# A minibinder against a DUF1667 domain-containing protein

The starting design is a 94-residue helical minibinder that rests mainly its fourth and sixth helices against the target, a DUF1667 domain-containing protein.

Starting design: GDYYEEFENMNEKEKEKFLDRMEKFLDENPEEFEKMDIEELQEFFVEIAADFAGNEKIFERFIKLIKKFAEKFGDDEDIMEIIMIMMMDIERAR

Target: MQERYITCILCPQGCNLKVQIDDGKIVSVKNNGCEKGPGYANDEVFHPTRVLTTTVRIRKAKLPLLPVRTKRPIPKGKIFEAMKVLAGIEVEAPVTVGQVIYSNILDTGVDVVATRDMN

The predicted pose of the binder on its target:
């Protein structure tokens, strides 16, 4: 039996869910402060997603790296593959915050955007 | 967010001292890192990597801090993922 603690972000309370997993199945979810907690725990255990926050290379700028992030979470299993895609690109200044740096990364439907202005 | 805003406004000497204080805080209070907001930490480190690419002394201090973080939290898959991303960002700066 595995035990995991997962911080639920679906409600303002930020509940620290206690999740017990046996034989690849969730057998209990505790400490949820809202009714959405158990469903969140299931998604986190079986379909984890993460916002990727990283950099890309940028030319003609004050700094050689531009901070970027995925606009929404992407599947956790695609994080390092996304890093490889982003390692192969270079953009040119100026860049504005929110500007799409890479569209639909790895067919996730999620764009990668700049998190700061870069001149 | 608040960590980066303060850090961005520091000159390089102040940034070196800030990283020294962070390292000392980690050494003296390892339990406090278990309580840290992982997303804020990731944003902070990415902005440092972006600001300090090309400043070897600051990057060396940043790398030392990341290694200590990895030593203390190496069993946490989410934290190690963030650390691996930061190390790849550092290589990208070189």
């Amino acid at each position: 039996m595995q035990e995991r603690y997962i911080t639920c972000i679906l409600c303002p309370q930020g509940c620290n869910l206690k999740v017990q997993i046996d034989d690849g199945k969730i057998v209990s979810v505790k400490n949820n402060g809202c009714e959405k907690g158990p469903g969140y725990a299931n998604d986190e255990v079986f379909h984890p997603t993460r916002v990727l926050t990283t950099t890309v290379r940028i030319r003609k700028a004050k700094l050689p790296l531009l901070p970027v992030r995925t606009k929404r979470p992407i599947p956790k299993g695609k994080i390092f593959e996304a890093m490889k895609v982003l390692a192969g690109i270079e953009v040119e200044a100026p860049v504005t915050v929110g500007q799409v740096i890479y569209s639909n990364i790895l067919d996730t439907g999620v764009d990668v955007v700049a998190t700061r202005d870069m001149n | 967010g608040d960590y980066y805003e303060e850090f961005e406004n520091m000159n390089e000497k102040e940034k070196e001292k800030f990283l020294d204080r962070m390292e000392k805080f980690l050494d003296e209070n390892p339990e406090e890192f278990e309580k840290m907001d992982i997303e804020e930490l990731q944003e902070f480190f990415v902005e440092i990597a972006a600001d300090f690419a090309g400043n070897e002394k600051i990057f060396e201090r940043f790398i030392k801090l990341i290694k200590k973080f990895a030593e203390k939290f190496g069993d946490d898959e989410d934290i190690m993922e963030i650390i691996m991303i930061m190390m790849m960002d550092i290589e990208r700066a070189r």

Binder helix 4 runs past target T53, L65 and P67 and forms salt bridges with target R116. Helix 6 covers target I79, F80 and M83, while its D89 and R92 hydrogen-bond to the strand carrying target T54 and T55.

All structures and binding changes here are computed, not measured in the lab. Each mutant is built from and compared with the current lead, initially the starting design. Residues belong to the binder unless labelled as the target's.

## 1. R92E

Q: Does R92E compromise predicted recognition of the target?

A: Yes, severely. On helix 6, R92 hydrogen-bonds to target T54 and the backbone of target T55 and M83. The mutant cannot be placed reliably, so its contacts are unknown. Glutamate probably suits this site poorly because it reverses the charge and cannot donate hydrogen bonds.

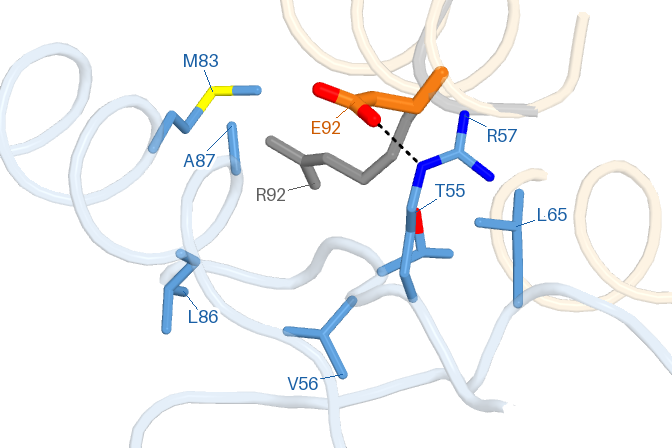
R92E near target T55, V56 and M83, with the old side chain gray, the new one orange and target residues blue. Here and below, any dashes link polar atoms that lie close in one sampled model; the discussion ignores those that don't recur across predictions.

## 2. E43D

Q: With E43D, is the binder expected to hold the target any differently?

A: Not really. Both acids only graze target T53 from helix 4. Q42 loses its hydrogen bond to the target backbone at no evident cost, and the current lead stays.

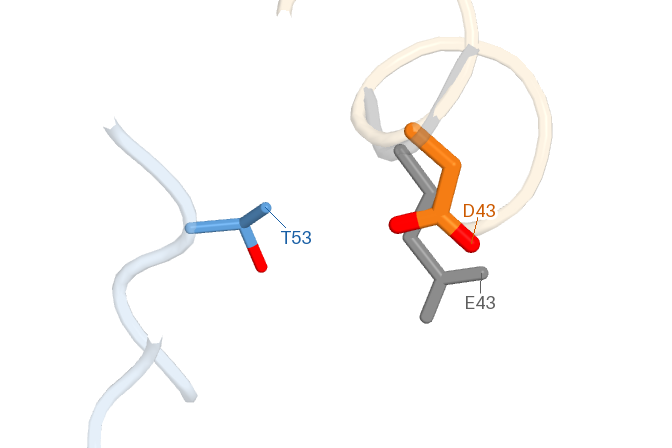
E43D beside target T53.

## 3. E43R and D89A

Q: Up, down or flat: predicted binding after E43R with D89A?

A: Down. Position 43 still only brushes target T53, but alanine at 89 gives up the hydrogen bonds to target T54 and T55. E47 also loses its salt bridge to target R116. This mutant alone cannot separate the two swaps.

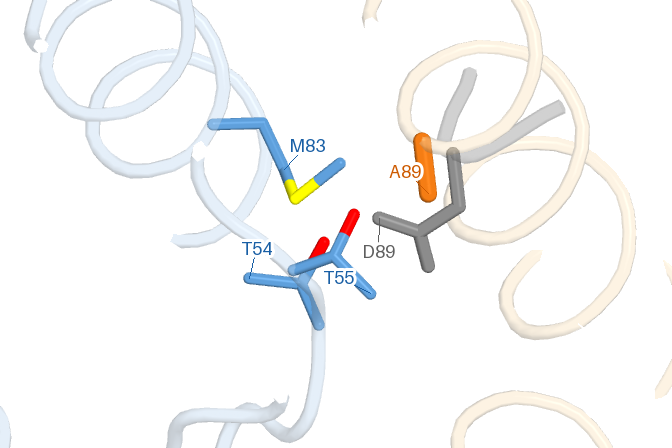
D89A, one of the paired swaps, with target T54, T55 and M83.

## 4. D89A

Q: How does predicted affinity change with D89A alone?

A: It falls. Alanine hardly reaches target T54 and T55 and has no polar group to offer them. Losing aspartate's hydrogen bonds is the likely cause, and could also account for the previous mutant.

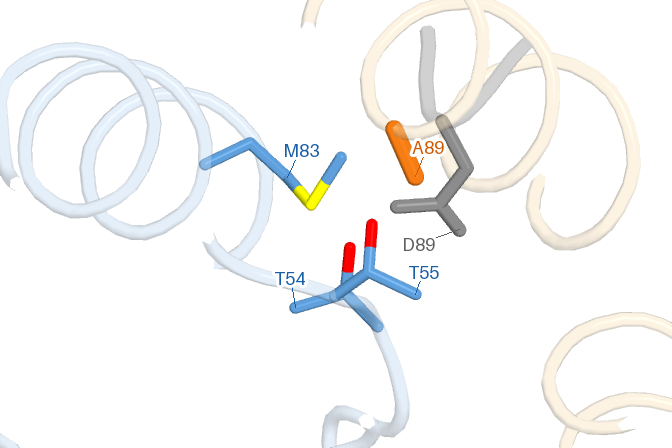
D89A alone, with target T54, T55 and M83.

## 5. D89H

Q: Is it true that D89H leaves modelled binding unaffected?

A: No, it drops. Histidine keeps hydrogen bonds to target T55 and lies against target M83, but loses target T54. Both replacements suggest that a compact carboxylate is valuable for engaging the two threonines at once.

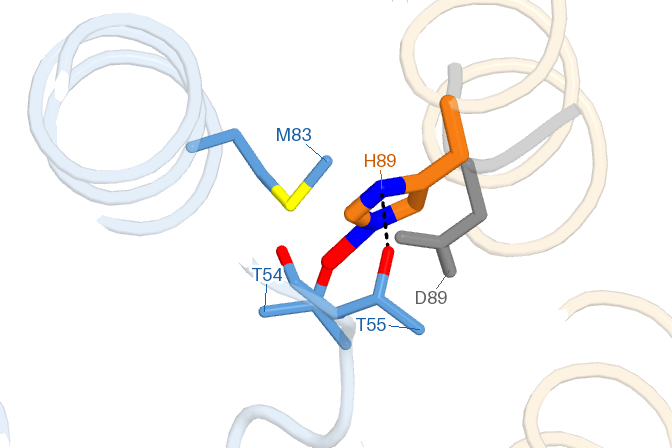
D89H facing target T54, T55 and M83.

## 6. R92L

Q: Does R92L compromise predicted recognition?

A: Yes, it does. Leucine lies against target V56, R57, L65 and A87, and its backbone bonds to target R57, but arginine's hydrogen bonds disappear. Nonpolar contact apparently cannot replace them.

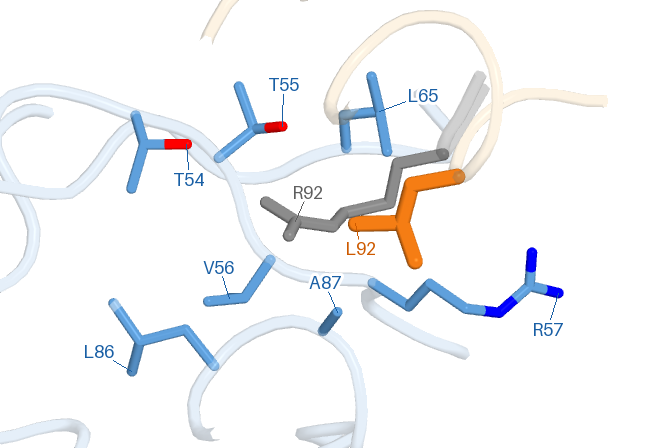
R92L among target V56, R57, L65 and A87.

## 7. Q42N

Q: If we swap in Q42N, does the predicted hold on the target change?

A: Yes, the binder holds on better, and this mutant becomes the current lead. On helix 4, asparagine keeps glutamine's hydrogen bond to the backbone of target T53 while shedding the packing there. The shorter amide may make that bond with less flexibility to give up.

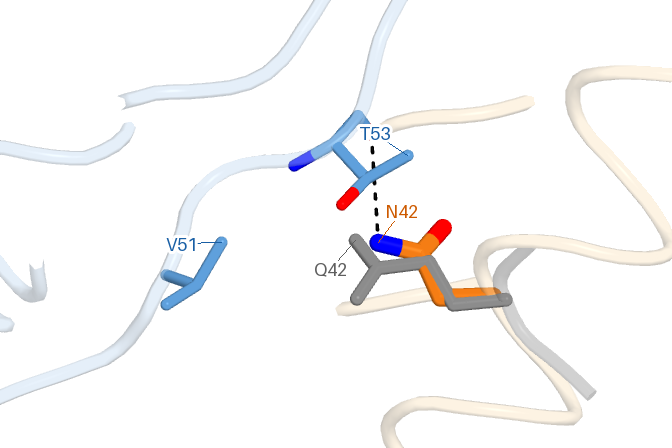
Q42N beside target V51 and T53.

## 8. G54F

Q: Up, down or flat: computed binding after G54F?

A: Down. Glycine on helix 4 scarcely meets target P64, whereas phenylalanine lies along the target loop at K62, L63 and P64. However, A50, A53 and R92 lose contact with target P67, L65 and L86, respectively. The ring may push the binder out of its seat.

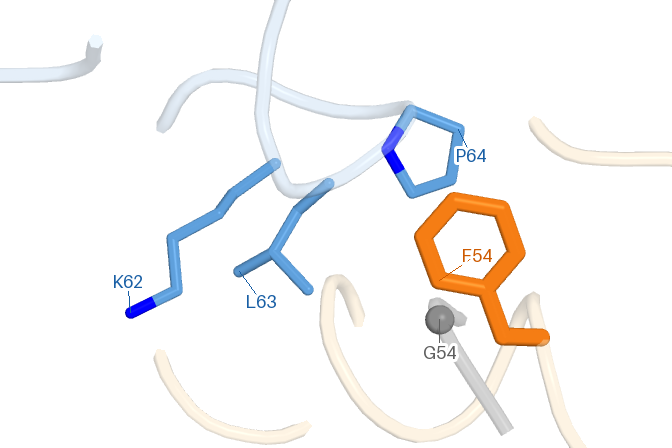
G54F against target K62, L63 and P64.

## 9. E39L and E81W

Q: What happens to predicted affinity with E39L and E81W?

A: It falls sharply. Position 39 on helix 4 has no lasting target contact before or after. On helix 6, E81 touches target F80, and tryptophan extends this to target K76 and I79. Removing two acids near a positively charged part of the target may hurt, as may the bulk, but neither swap is isolated.

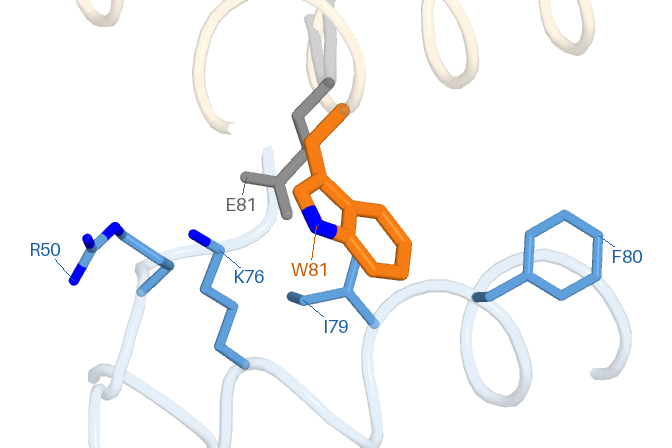
E81W among target R50, K76, I79 and F80.

## 10. Y4D and E81R

Q: Is it true that Y4D with E81R leaves predicted binding unaffected?

A: Yes, essentially, so neither is kept. On helix 1, aspartate turns tyrosine's hydrogen bond to target R116 into a salt bridge. Arginine at 81 retains contact with target F80 but brings a like charge near target R50. The effects may cancel, or both may be small.

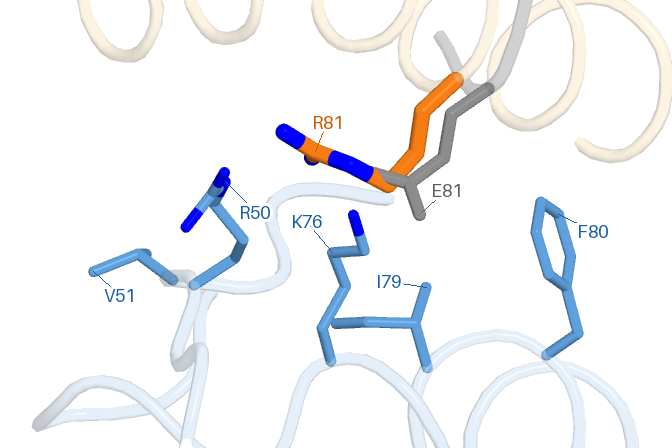
E81R near target R50, K76 and F80.

## 11. N42Y

Q: Does N42Y compromise modelled recognition?

A: Yes, badly. Tyrosine still bonds to the backbone of target T53 and adds packing. Elsewhere, E39, E81 and I82 gain contacts with target R50, while E77, R92 and A93 lose theirs with target K76, L86 and L65. The large ring seems to shift the binder into a poorer position.

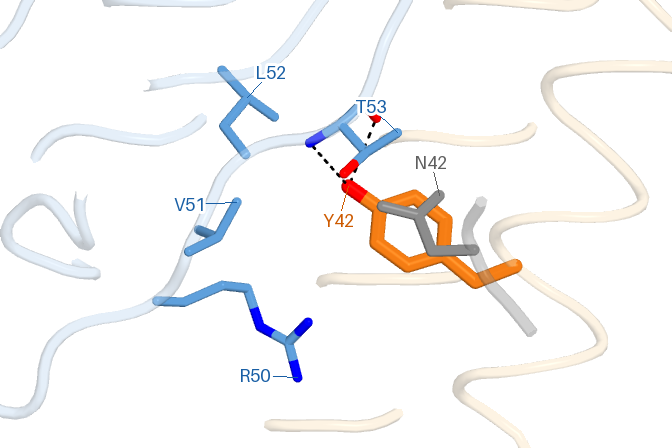
N42Y beside target R50, V51, L52 and T53.

## 12. D51E

Q: With D51E, is the binder predicted to hold on any differently?

A: Yes, it holds on better, and D51E joins Q42N in the current lead. Both acids form a salt bridge from helix 4 to target R116. Glutamate's extra reach may let the helix settle: E39 and N42 now rest against target V51 and T53, although Y4 loses its hydrogen bond to target R116 and E47 leaves target P67.

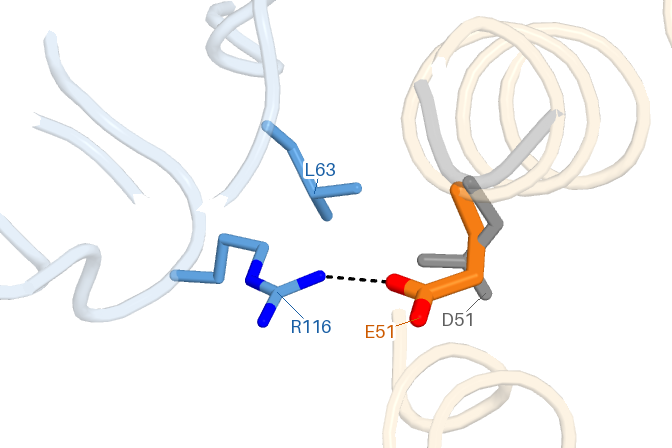
D51E with target L63 and R116.

## 13. V46T and R92K

Q: Up, down or flat: predicted binding after V46T with R92K?

A: Up, and both swaps enter the current lead. On helix 4, threonine keeps valine's contacts with target T53 and T54, loses target P67 and adds a hydrogen bond to the backbone of target T53.

Lysine preserves arginine's charge and its bonds to target T54 and T55. It loses the bond to target M83, while its backbone gains one to target R57. Hydrogen bonding along the target strand plausibly helps, but neither swap can be credited alone.

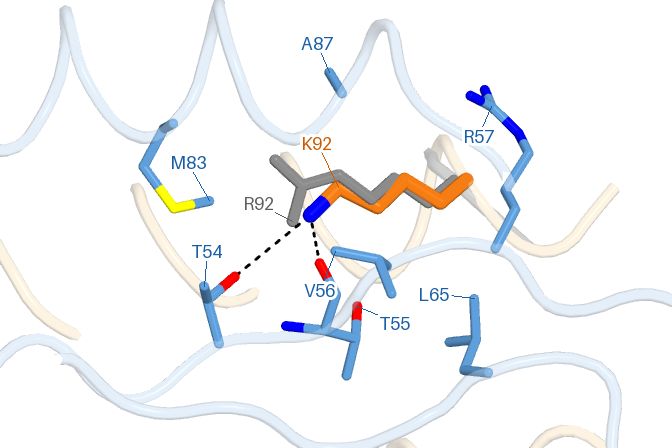
R92K among target T54, T55, R57 and A87.

## 14. A50V

Q: How does predicted affinity respond to A50V?

A: It holds steady, and alanine stays. Either side chain meets target P67 from helix 4. Valine finds no new partner, while T46 loses its hydrogen bond and A53 its contact with target L65.

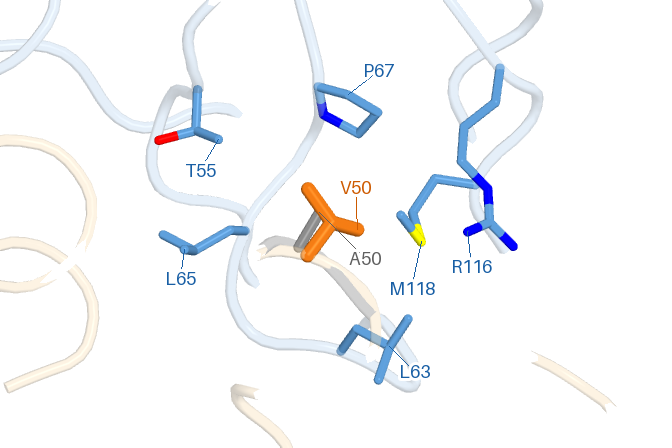
A50V near target L65 and P67.

## 15. E47D and M88W

Q: Is it true that E47D with M88W leaves computed binding unaffected?

A: Yes, essentially, and the current lead stays. On helix 4, E47 now has no stable target contact, and aspartate only skims target P67. On helix 6, tryptophan extends methionine's contact with target M83 to target K84 and A87. The contacts do not explain why this brings no net gain.

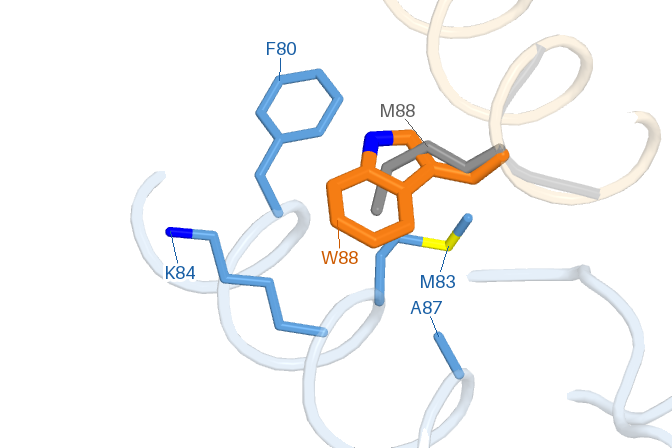
M88W over target F80, M83, K84 and A87.

## 16. Y4D

Q: Does Y4D alone compromise predicted recognition?

A: No, it is unaffected, and the swap is not kept. Aspartate touches target R116 as tyrosine does, this time without a salt bridge. A new backbone hydrogen bond between G1 and target T115 brings no evident benefit.

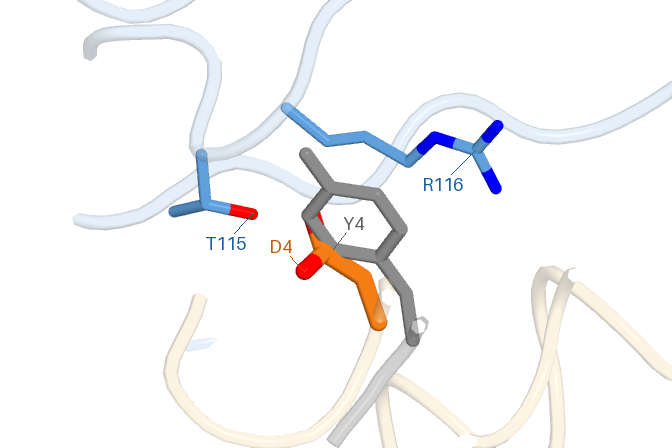
Y4D beside target T115 and R116.

## 17. N11S

Q: If we swap in N11S, does the modelled hold on the target change?

A: Not really, so the current lead stays. Neither asparagine nor serine makes lasting contact with the target from this loop.

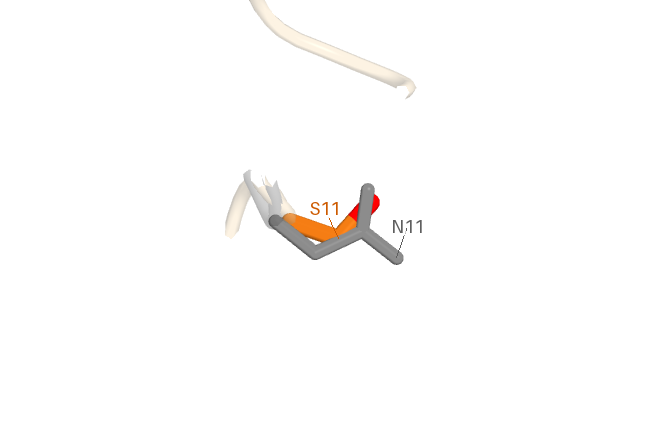
N11S, with no target residue close enough to draw.

## The best design

The best design carries Q42N, V46T, D51E and R92K. It is predicted to bind far better than the starting design, with a confidently modelled interface.

Final design: GDYYEEFENMNEKEKEKFLDRMEKFLDENPEEFEKMDIEELNEFFTEIAAEFAGNEKIFERFIKLIKKFAEKFGDDEDIMEIIMIMMMDIEKAR

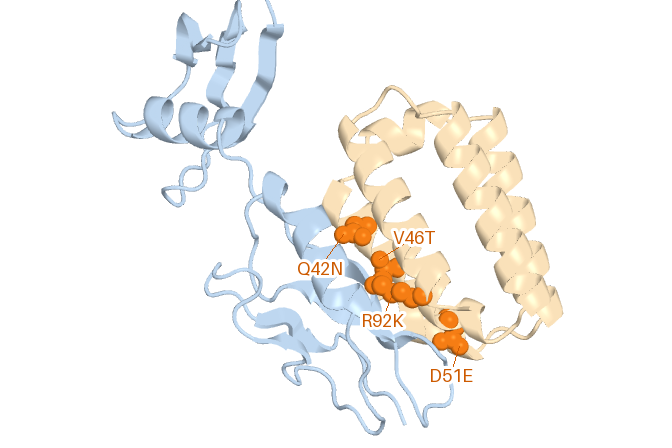
The final complex, with the target pale blue, the binder pale orange and the changed side chains as orange spheres.

## What this target wants

The predictions favor hydrogen bonds along the target strand from T53 to R57. On helix 6, that means aspartate at 89 and a positively charged donor at 92. On helix 4, it means a short amide at 42, with threonine at 46 favored in combination with lysine at 92. At 51, glutamate is preferred to aspartate opposite target R116.

In the final model, M84, I85 and M88 cover the nonpolar patch of target L52, I79, F80 and M83, flanked by salt bridges from D78 and E81 to target R50 and K76. Small alanines at 50 and 53 fit against target P64, L65 and P67.

The predictions disfavor alanine or histidine at 89, glutamate or leucine at 92, aromatic bulk at 42 or 54, and E39L combined with E81W. They favor modest adjustments of length and polarity over simply covering more of the target.